The target is an SCP2 domain-containing protein from Thermoproteaceae: MPKFPSKEWAEAFCKALNESSEYRSAAAKWEGDIIFLATNLPPELGIGDKSAMKFCLKHGHCNCVEFYQGDSAAQADAPYILEADYKTWLDVIAGKLQPIPAMVLGKIKVKKGSFSVLAQYVTASLAMIKAAQKVGIQ

The starting design is a 93-residue minibinder: GEEEKIEALVEIFEIFARVLGKTEEEAREFLAPFTLQEKMDLFAVLFPEDEEKRREVLEEAAKLNPKLSKEEFEELFEEFEEKYKEVKEILRQ

Here is the predicted structure of the unmutated complex.
């Protein structure tokens, strides 16, 4: 299994989304690239303290992946940028914390984009978590 | 009917907004573009079926509202729990 976060993990996740009938259905109207920005990464990962995974998402399909680490992670841009520390992203993938509630409670920051739009896609966010779980965490 | 479900869902989100330090009008404006199913989905993920877990959610939300006293929180939590039971009953129909 690829390490989280990594380019290899992000590529596997994008593939898992494309294989998910649940995601395709729930995200059928979604248009917008999303960056998942992780902070406070453990030093042993060897990629600095931040990473950004950018996914080109449209109409239930994942069309591209970009991975940024270190200083370049802070420069990455997309219509939606969601930021949380490493532990928070692990809790989300593990199913201990759901994304939309995490945004409401300030554990995931919507750095760019519309929270009200994101909040209309609860079912899609749950399908994304199932896809992330299929990829797994090292 | 659907109108009853919508109003019940909006009402419990209005109580939750007061915990967060938001107005009821802000809650209604936020929810206006949501379909009934989207409101139901949000309700289900925000408010767990276990009462103790629901209290934890509201306690975390209250941290974002520093002017809310402990006494005011307990009153809002009681109001929320009464509405939660009503919403669950209405959604069962």
């Amino acid at each position: 299994m690829p390490k989280f976060p990594s380019k290899e993990w992000a590529e596997a996740f994008c593939k898992a989304l494309n294989e998910s009938s649940e995601y395709r259905s729930a995200a059928a109207k979604w248009e917008g690239d999303i960056i998942f920005l992780a902070t406070n990464l453990p030093p042993e990962l060897g990629i600095g303290d931040k990473s950004a995974m950018k996914f080109c998402l449209k109409h239930g399909h994942c069309n591209c992946v970009e991975f940024y680490q270190g200083d370049s992670a802070a420069q990455a841009d997309a219509p939606y940028i969601l930021e949380a520390d490493y532990k928070t992203w692990l809790d989300v993938i593990a199913g201990k914390l759901q994304p939309i509630p995490a945004m409401v409670l300030g554990k995931i920051k919507v750095k760019k984009g519309s929270f009200s739009v994101l909040a209309q896609y609860v079912t899609a966010s749950l399908a994304m978590i199932k896809a992330a779980q299929k990829v797994g965490i090292q | 009917g659907e109108e009853e479900k919508i109003e019940a869902l909006v009402e419990i989100f209005e109580i939750f907004a007061r915990v967060l330090g938001k107005t009821e009008e802000e809650a209604r404006e936020f929810l206006a573009p949501f379909t009934l199913q989207e409101k139901m989905d949000l309700f289900a993920v925000l408010f767990p079926e276990d009462e103790e877990k629901r209290r934890e959610v509201l306690e975390e939300a209250a941290k974002l509202n520093p002017k809310l006293s402990k006494e005011e929180f307990e009153e809002l939590f009681e109001e929320f729990e009464e509405k939660y039971k009503e919403v669950k009953e209405i959604l069962r129909q």

The target site is mostly helical. Ile100, Pro101, Val104, Leu105, Phe115, Ala119, Val122 and Leu126 provide nonpolar surface, while Ser116, Gln120, Thr123 and the loop residues Gln98 and Lys107 add polar groups. Below, residues numbered 98 or higher belong to the target, and the rest to the binder.

All structures and outcomes here come from prediction, with no experiment behind them. Each design edits the incumbent, the best design so far, and edits carry forward only when they improve on it.

## Design 1

Problem: What does Lys85 to Glu, in helix 5, do?

Solution: The predicted effect is strongly negative. Lys85 has no lasting target contact, yet reversing its charge leaves the binder without a reliable pose. The contacts do not explain this.

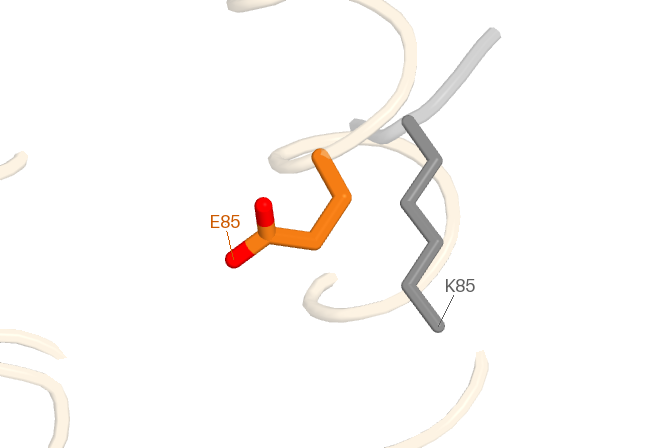
Lys85 to Glu, with the old side chain gray and the new one orange; target residues, blue in other close-ups, are too distant to appear. In every panel, a dashed line is a polar contact in that particular model; the text follows the consensus of the predictions, so the two can differ.

## Design 2

Problem: How does Asp41 to Tyr, in helix 3, fare?

Solution: It underperforms badly in silico. Asp41 rests against Val122 and hydrogen-bonds to Thr123, whereas the tyrosine design cannot be placed confidently, leaving the cause unclear.

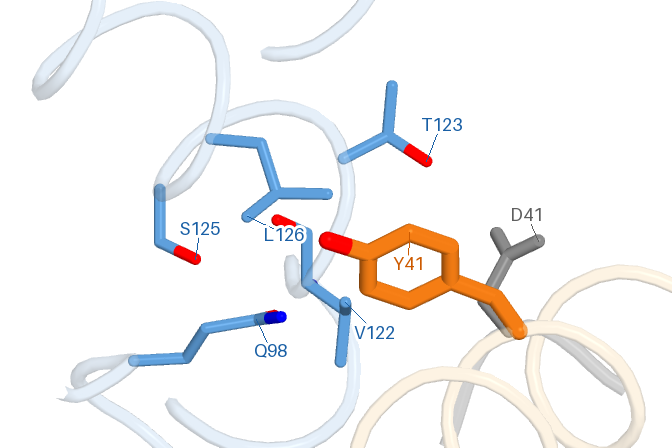
Asp41 to Tyr, overlaid on the earlier pose, near target Val122, Thr123 and Leu126.

## Design 3

Problem: What follows from Leu46 to Phe, also in helix 3?

Solution: Predicted affinity is higher, making this the incumbent. The ring keeps leucine's contacts with Pro101 and Val104 and adds Ile100, probably filling this nonpolar patch more fully. Elsewhere, Val45 reaches Leu126 and Glu60 reaches Lys107, while Phe16, Phe30 and Glu38 lose some packing.

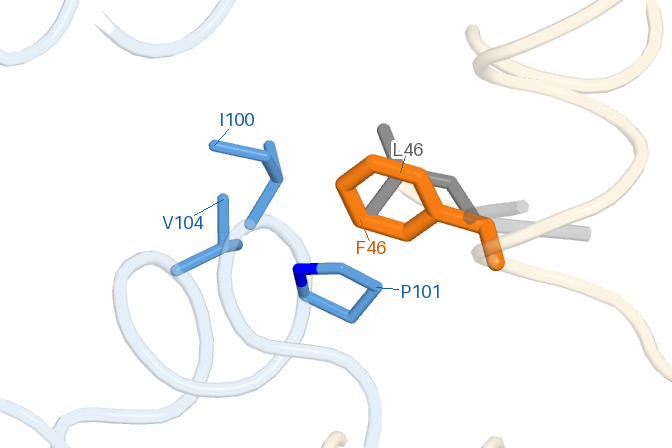
Leu46 to Phe beside target Ile100, Pro101 and Val104.

## Design 4

Problem: How does Phe46 to Ile compare?

Solution: Predicted affinity is much lower. The ring's fit against Ile100, Pro101 and Val104 gives way to an uncertain pose. Isoleucine branches closer to the backbone than leucine or phenylalanine, so shape may matter as well as hydrophobicity.

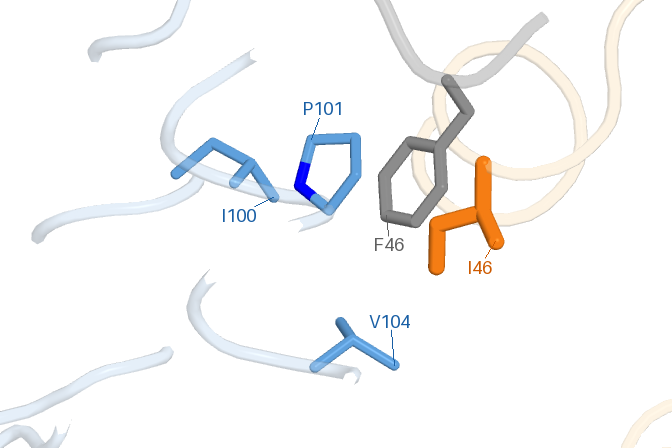
Phe46 to Ile beside target Ile100, Pro101 and Val104.

## Design 5

Problem: What happens with Val45 to Tyr, next door in helix 3?

Solution: The design falls far behind in silico. Valine nestles among Gln98, Pro101, Val122 and Leu126. Tyrosine yields no dependable pose, perhaps because its ring is too large for that space.

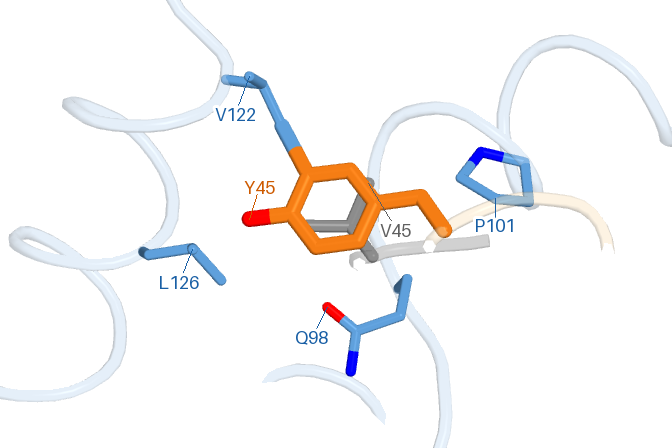
Val45 to Tyr among target Gln98, Pro101, Val122 and Leu126.

## Design 6

Problem: What about Val45 to Gln?

Solution: The predicted effect is negative. Glutamine retains Gln98, Pro101 and Leu126 but loses Val122, suggesting that a compact, nonpolar side chain suits this spot better.

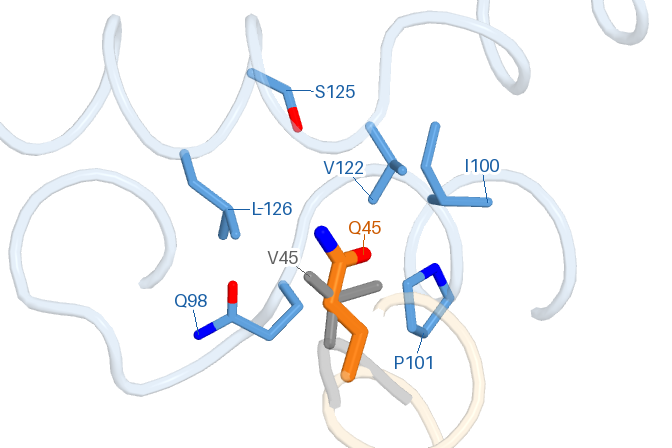
Val45 to Gln among target Gln98, Pro101, Val122 and Leu126.

## Design 7

Problem: What does Phe16 to Val, in helix 1, do?

Solution: It lowers predicted affinity sharply. Phe16 only grazes Val104 and Leu105; valine makes no consistent contact, and Glu60 stops packing against Lys107. So large a penalty suggests that the ring may also support the binder's own fold.

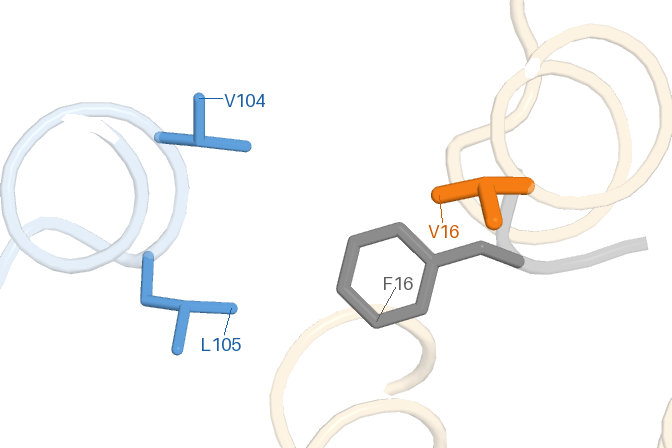
Phe16 to Val near target Val104 and Leu105.

## Design 8

Problem: How does Glu38 to Gln, in helix 3, fare?

Solution: It outperforms the incumbent in silico and replaces it. Glutamate merely brushes Gln120 and Val122, while glutamine hydrogen-bonds to the Gln120 backbone. The bond, the removal of charge, or both may help.

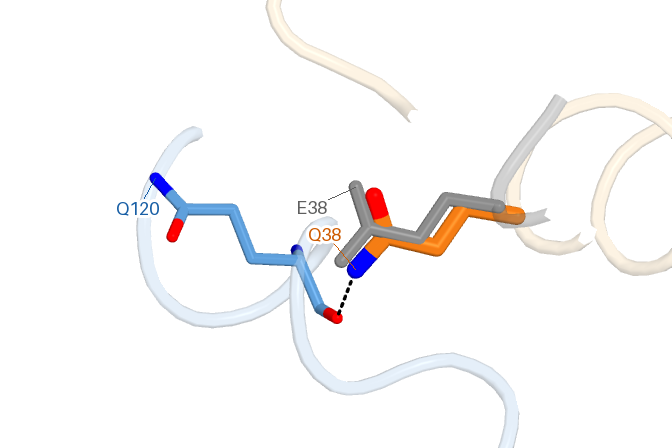
Glu38 to Gln beside target Gln120.

## Design 9

Problem: What does Asp41 to Tyr do in this incumbent?

Solution: Predicted affinity is lower. Aspartate's hydrogen bond to Thr123 becomes packing against the same residue. Tyrosine seems a poor fit, though this does not show that the bond itself is needed.

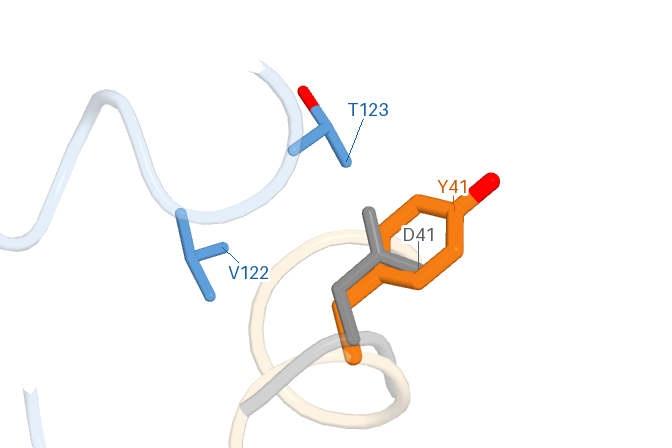
Asp41 to Tyr near target Val122 and Thr123.

## Design 10

Problem: What comes of pairing Phe16 to Ala with Phe46 to Trp?

Solution: The predicted effect is strongly negative, and no trustworthy pose emerges. Alanine removes the ring near Val104 and Leu105, while tryptophan may crowd Ile100, Pro101 and Val104. Either edit could be responsible.

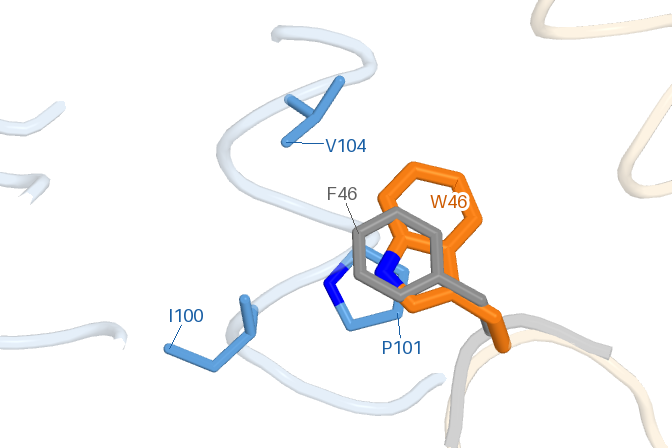
Phe46 to Trp beside target Ile100, Pro101 and Val104.

## Design 11

Problem: How do Gln38 to Thr and, in helix 4, Val57 to Phe fare together?

Solution: Predicted affinity is much higher, and both carry forward. Thr38 packs against Gln120 instead of bonding to its backbone. Where Val57 skimmed Leu105, Phe57 lies against both Leu105 and Pro101. Phe16 regains Val104, and Glu60 loses its packing on Lys107. Extra nonpolar burial plausibly helps, but neither edit can be credited alone.

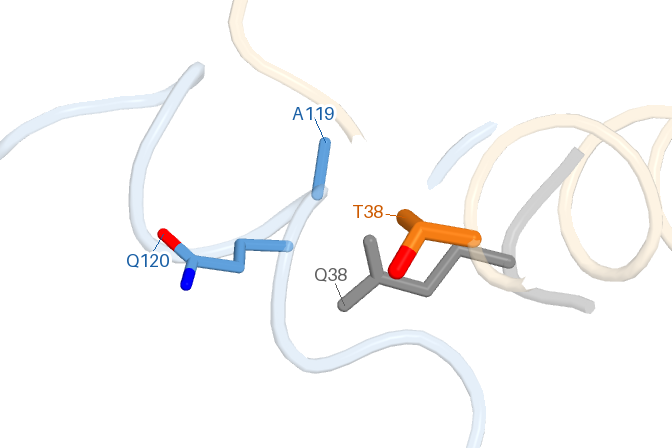
Gln38 to Thr near target Ala119 and Gln120.

## Design 12

Problem: What happens when Thr38 to Gln accompanies Lys85 to Glu?

Solution: The pair underperforms in silico. Gln38 trades threonine's packing on Gln120 for the backbone hydrogen bond, and position 85 still has no regular target partner. Design 1 makes Glu85 a suspect, but the effects are not separated here.

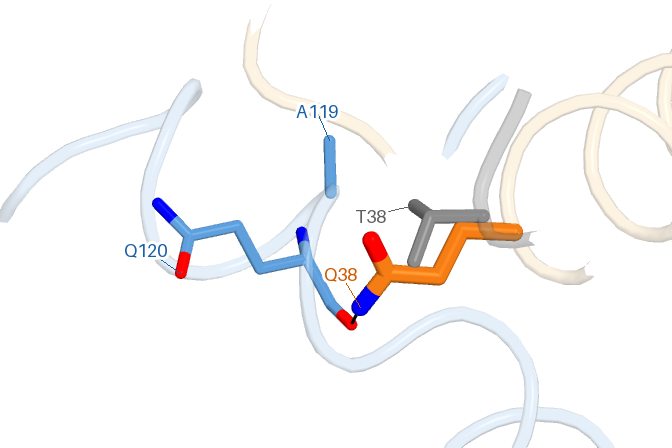
Thr38 to Gln near target Ala119 and Gln120.

## Design 13

Problem: What follows from Leu42 to Tyr in helix 3 plus Leu64 to Phe in helix 4?

Solution: Predicted affinity drops steeply. Leu42 sits against Val122 and Leu64 against Leu105; with both enlarged, the binder's placement becomes uncertain. One or both rings may be too bulky.

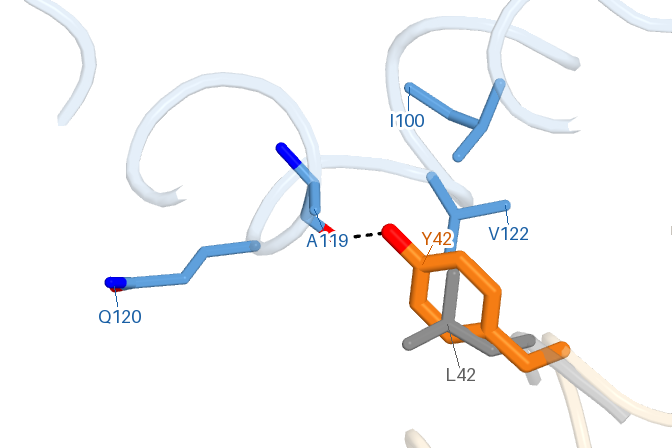
Leu42 to Tyr near target Ile100, Ala119, Gln120 and Val122.

## Design 14

Problem: How does Val45 to Ala with Phe46 to Leu compare?

Solution: The predicted effect is negative. Ala45 loses Leu126 and only brushes valine's other partners, while Leu46 keeps Pro101 but loses Ile100 and Val104. Phe30 shifts from Ala119 to Ser116, and Leu42 picks up Ala119. Together, the smaller side chains probably underfill the patch.

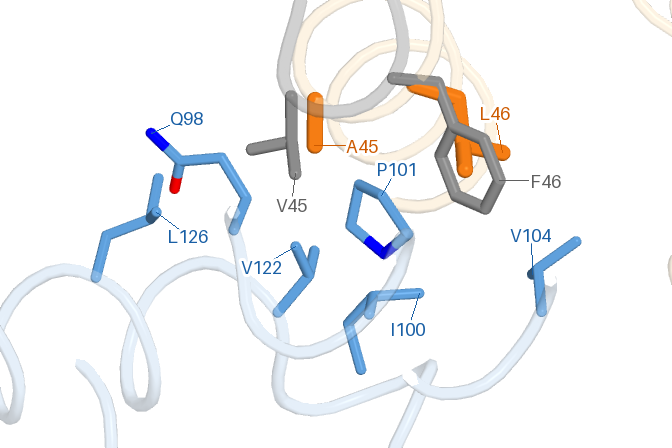
Val45 to Ala and Phe46 to Leu near target Ile100, Pro101, Val104 and Val122.

## Design 15

Problem: What does Glu60 to Ala, in helix 4, do?

Solution: Predicted affinity is essentially unchanged, so the incumbent stays. Alanine keeps the Leu105 contact but gives up a salt bridge to Lys107. That bridge apparently adds little, as is common where water competes for the charges.

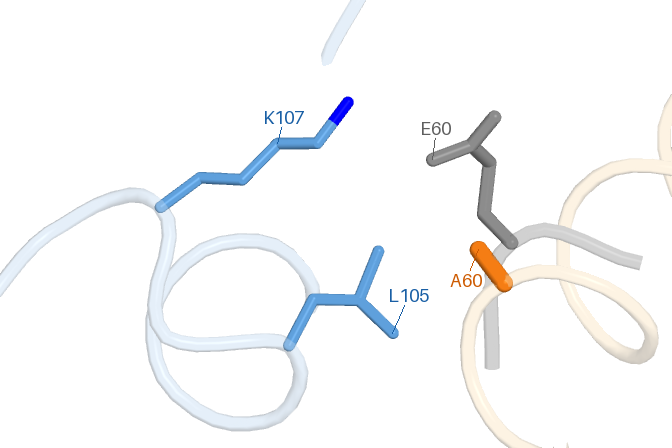
Glu60 to Ala beside target Leu105 and Lys107.

## Design 16

Problem: What comes of Phe34 to Leu, in a loop, together with Leu42 to Tyr?

Solution: The design underperforms heavily in silico. Phe34 covers Ser116, Ala119 and Gln120, but leucine holds none of them. Tyr42 keeps Val122, leans on Ala119 and hydrogen-bonds to its backbone, while Phe30 loses Ala119 and Thr38 loses Gln120. Lost loop packing, displaced neighbours or both could explain the result.

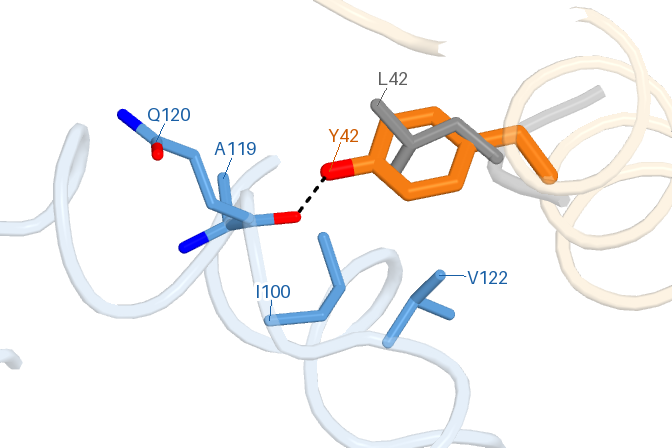
Leu42 to Tyr near target Ile100, Ala119, Gln120 and Val122.

## Design 17

Problem: How does Leu42 to Phe fare alone?

Solution: Predicted affinity is far lower. The ring adds Ala119 to leucine's Val122 contact, but Thr38 comes away from Gln120. As in both Tyr42 designs, an aromatic side chain may disturb the surrounding fit.

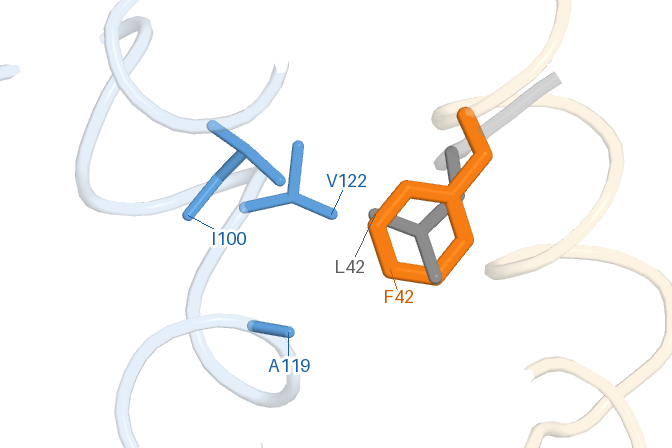
Leu42 to Phe near target Ile100, Ala119 and Val122.

## Design 18

Problem: What happens with Asp41 to Glu?

Solution: The predicted effect is about neutral, and Asp41 stays. The longer acid loses the Thr123 hydrogen bond and only skims Val122, Thr123 and Leu126, suggesting that the bond is dispensable.

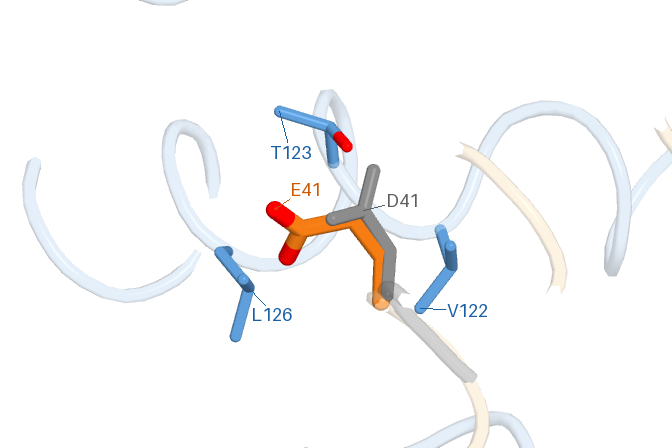
Asp41 to Glu near target Val122, Thr123 and Leu126.

## Design 19

Problem: What about Asp41 to Trp?

Solution: It roughly ties in silico and is not kept. Tryptophan swaps the hydrogen bond for packing on Thr123 and Leu126, while Thr38 loses Gln120. Gains and losses may cancel, and size alone evidently cannot explain tyrosine's earlier results.

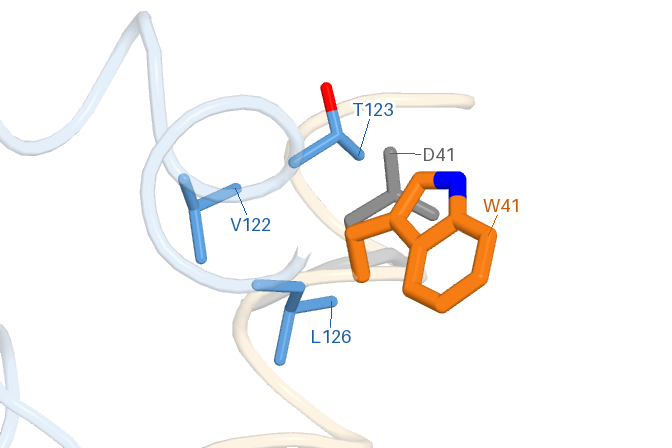
Asp41 to Trp near target Val122, Thr123 and Leu126.

## What the target wants

The overall best is Design 11, which carries Glu38 to Thr, Leu46 to Phe and Val57 to Phe and far outperforms the start in silico: GEEEKIEALVEIFEIFARVLGKTEEEAREFLAPFTLQTKMDLFAVFFPEDEEKRREFLEEAAKLNPKLSKEEFEELFEEFEEKYKEVKEILRQ

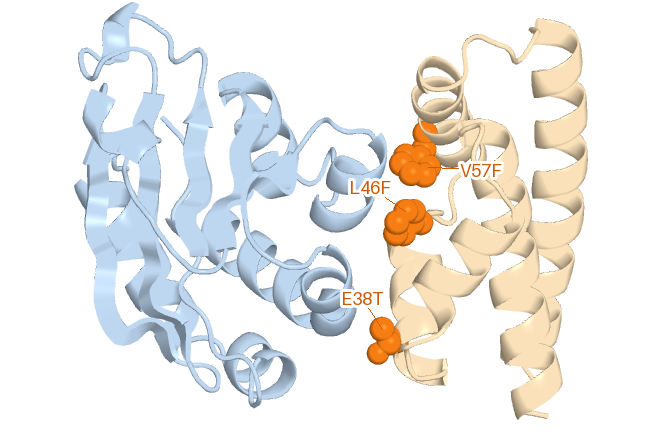
The final complex, with the target pale blue, the binder pale orange and side chains that differ from the start as orange spheres.

The predictions favor closely fitted nonpolar side chains: phenylalanine at binder position 46 against Ile100, Pro101 and Val104, compact valine at 45, and leucine at 42 against Val122. They also favor keeping Phe16 near Val104 and, with less direct evidence, Phe34 over Ser116, Ala119 and Gln120. Thr38 against Gln120 and Phe57 against Pro101 and Leu105 are favored as a pair.

The polar contacts at 41 and 60 appear more negotiable: 41 accepts glutamate or tryptophan, and 60 accepts alanine. The predictions disfavor aromatic rings at 42, tyrosine or glutamine at 45, isoleucine at 46, tyrosine at 41, a small side chain at 16, and glutamate at 85, even though that position has no stable contact with the target.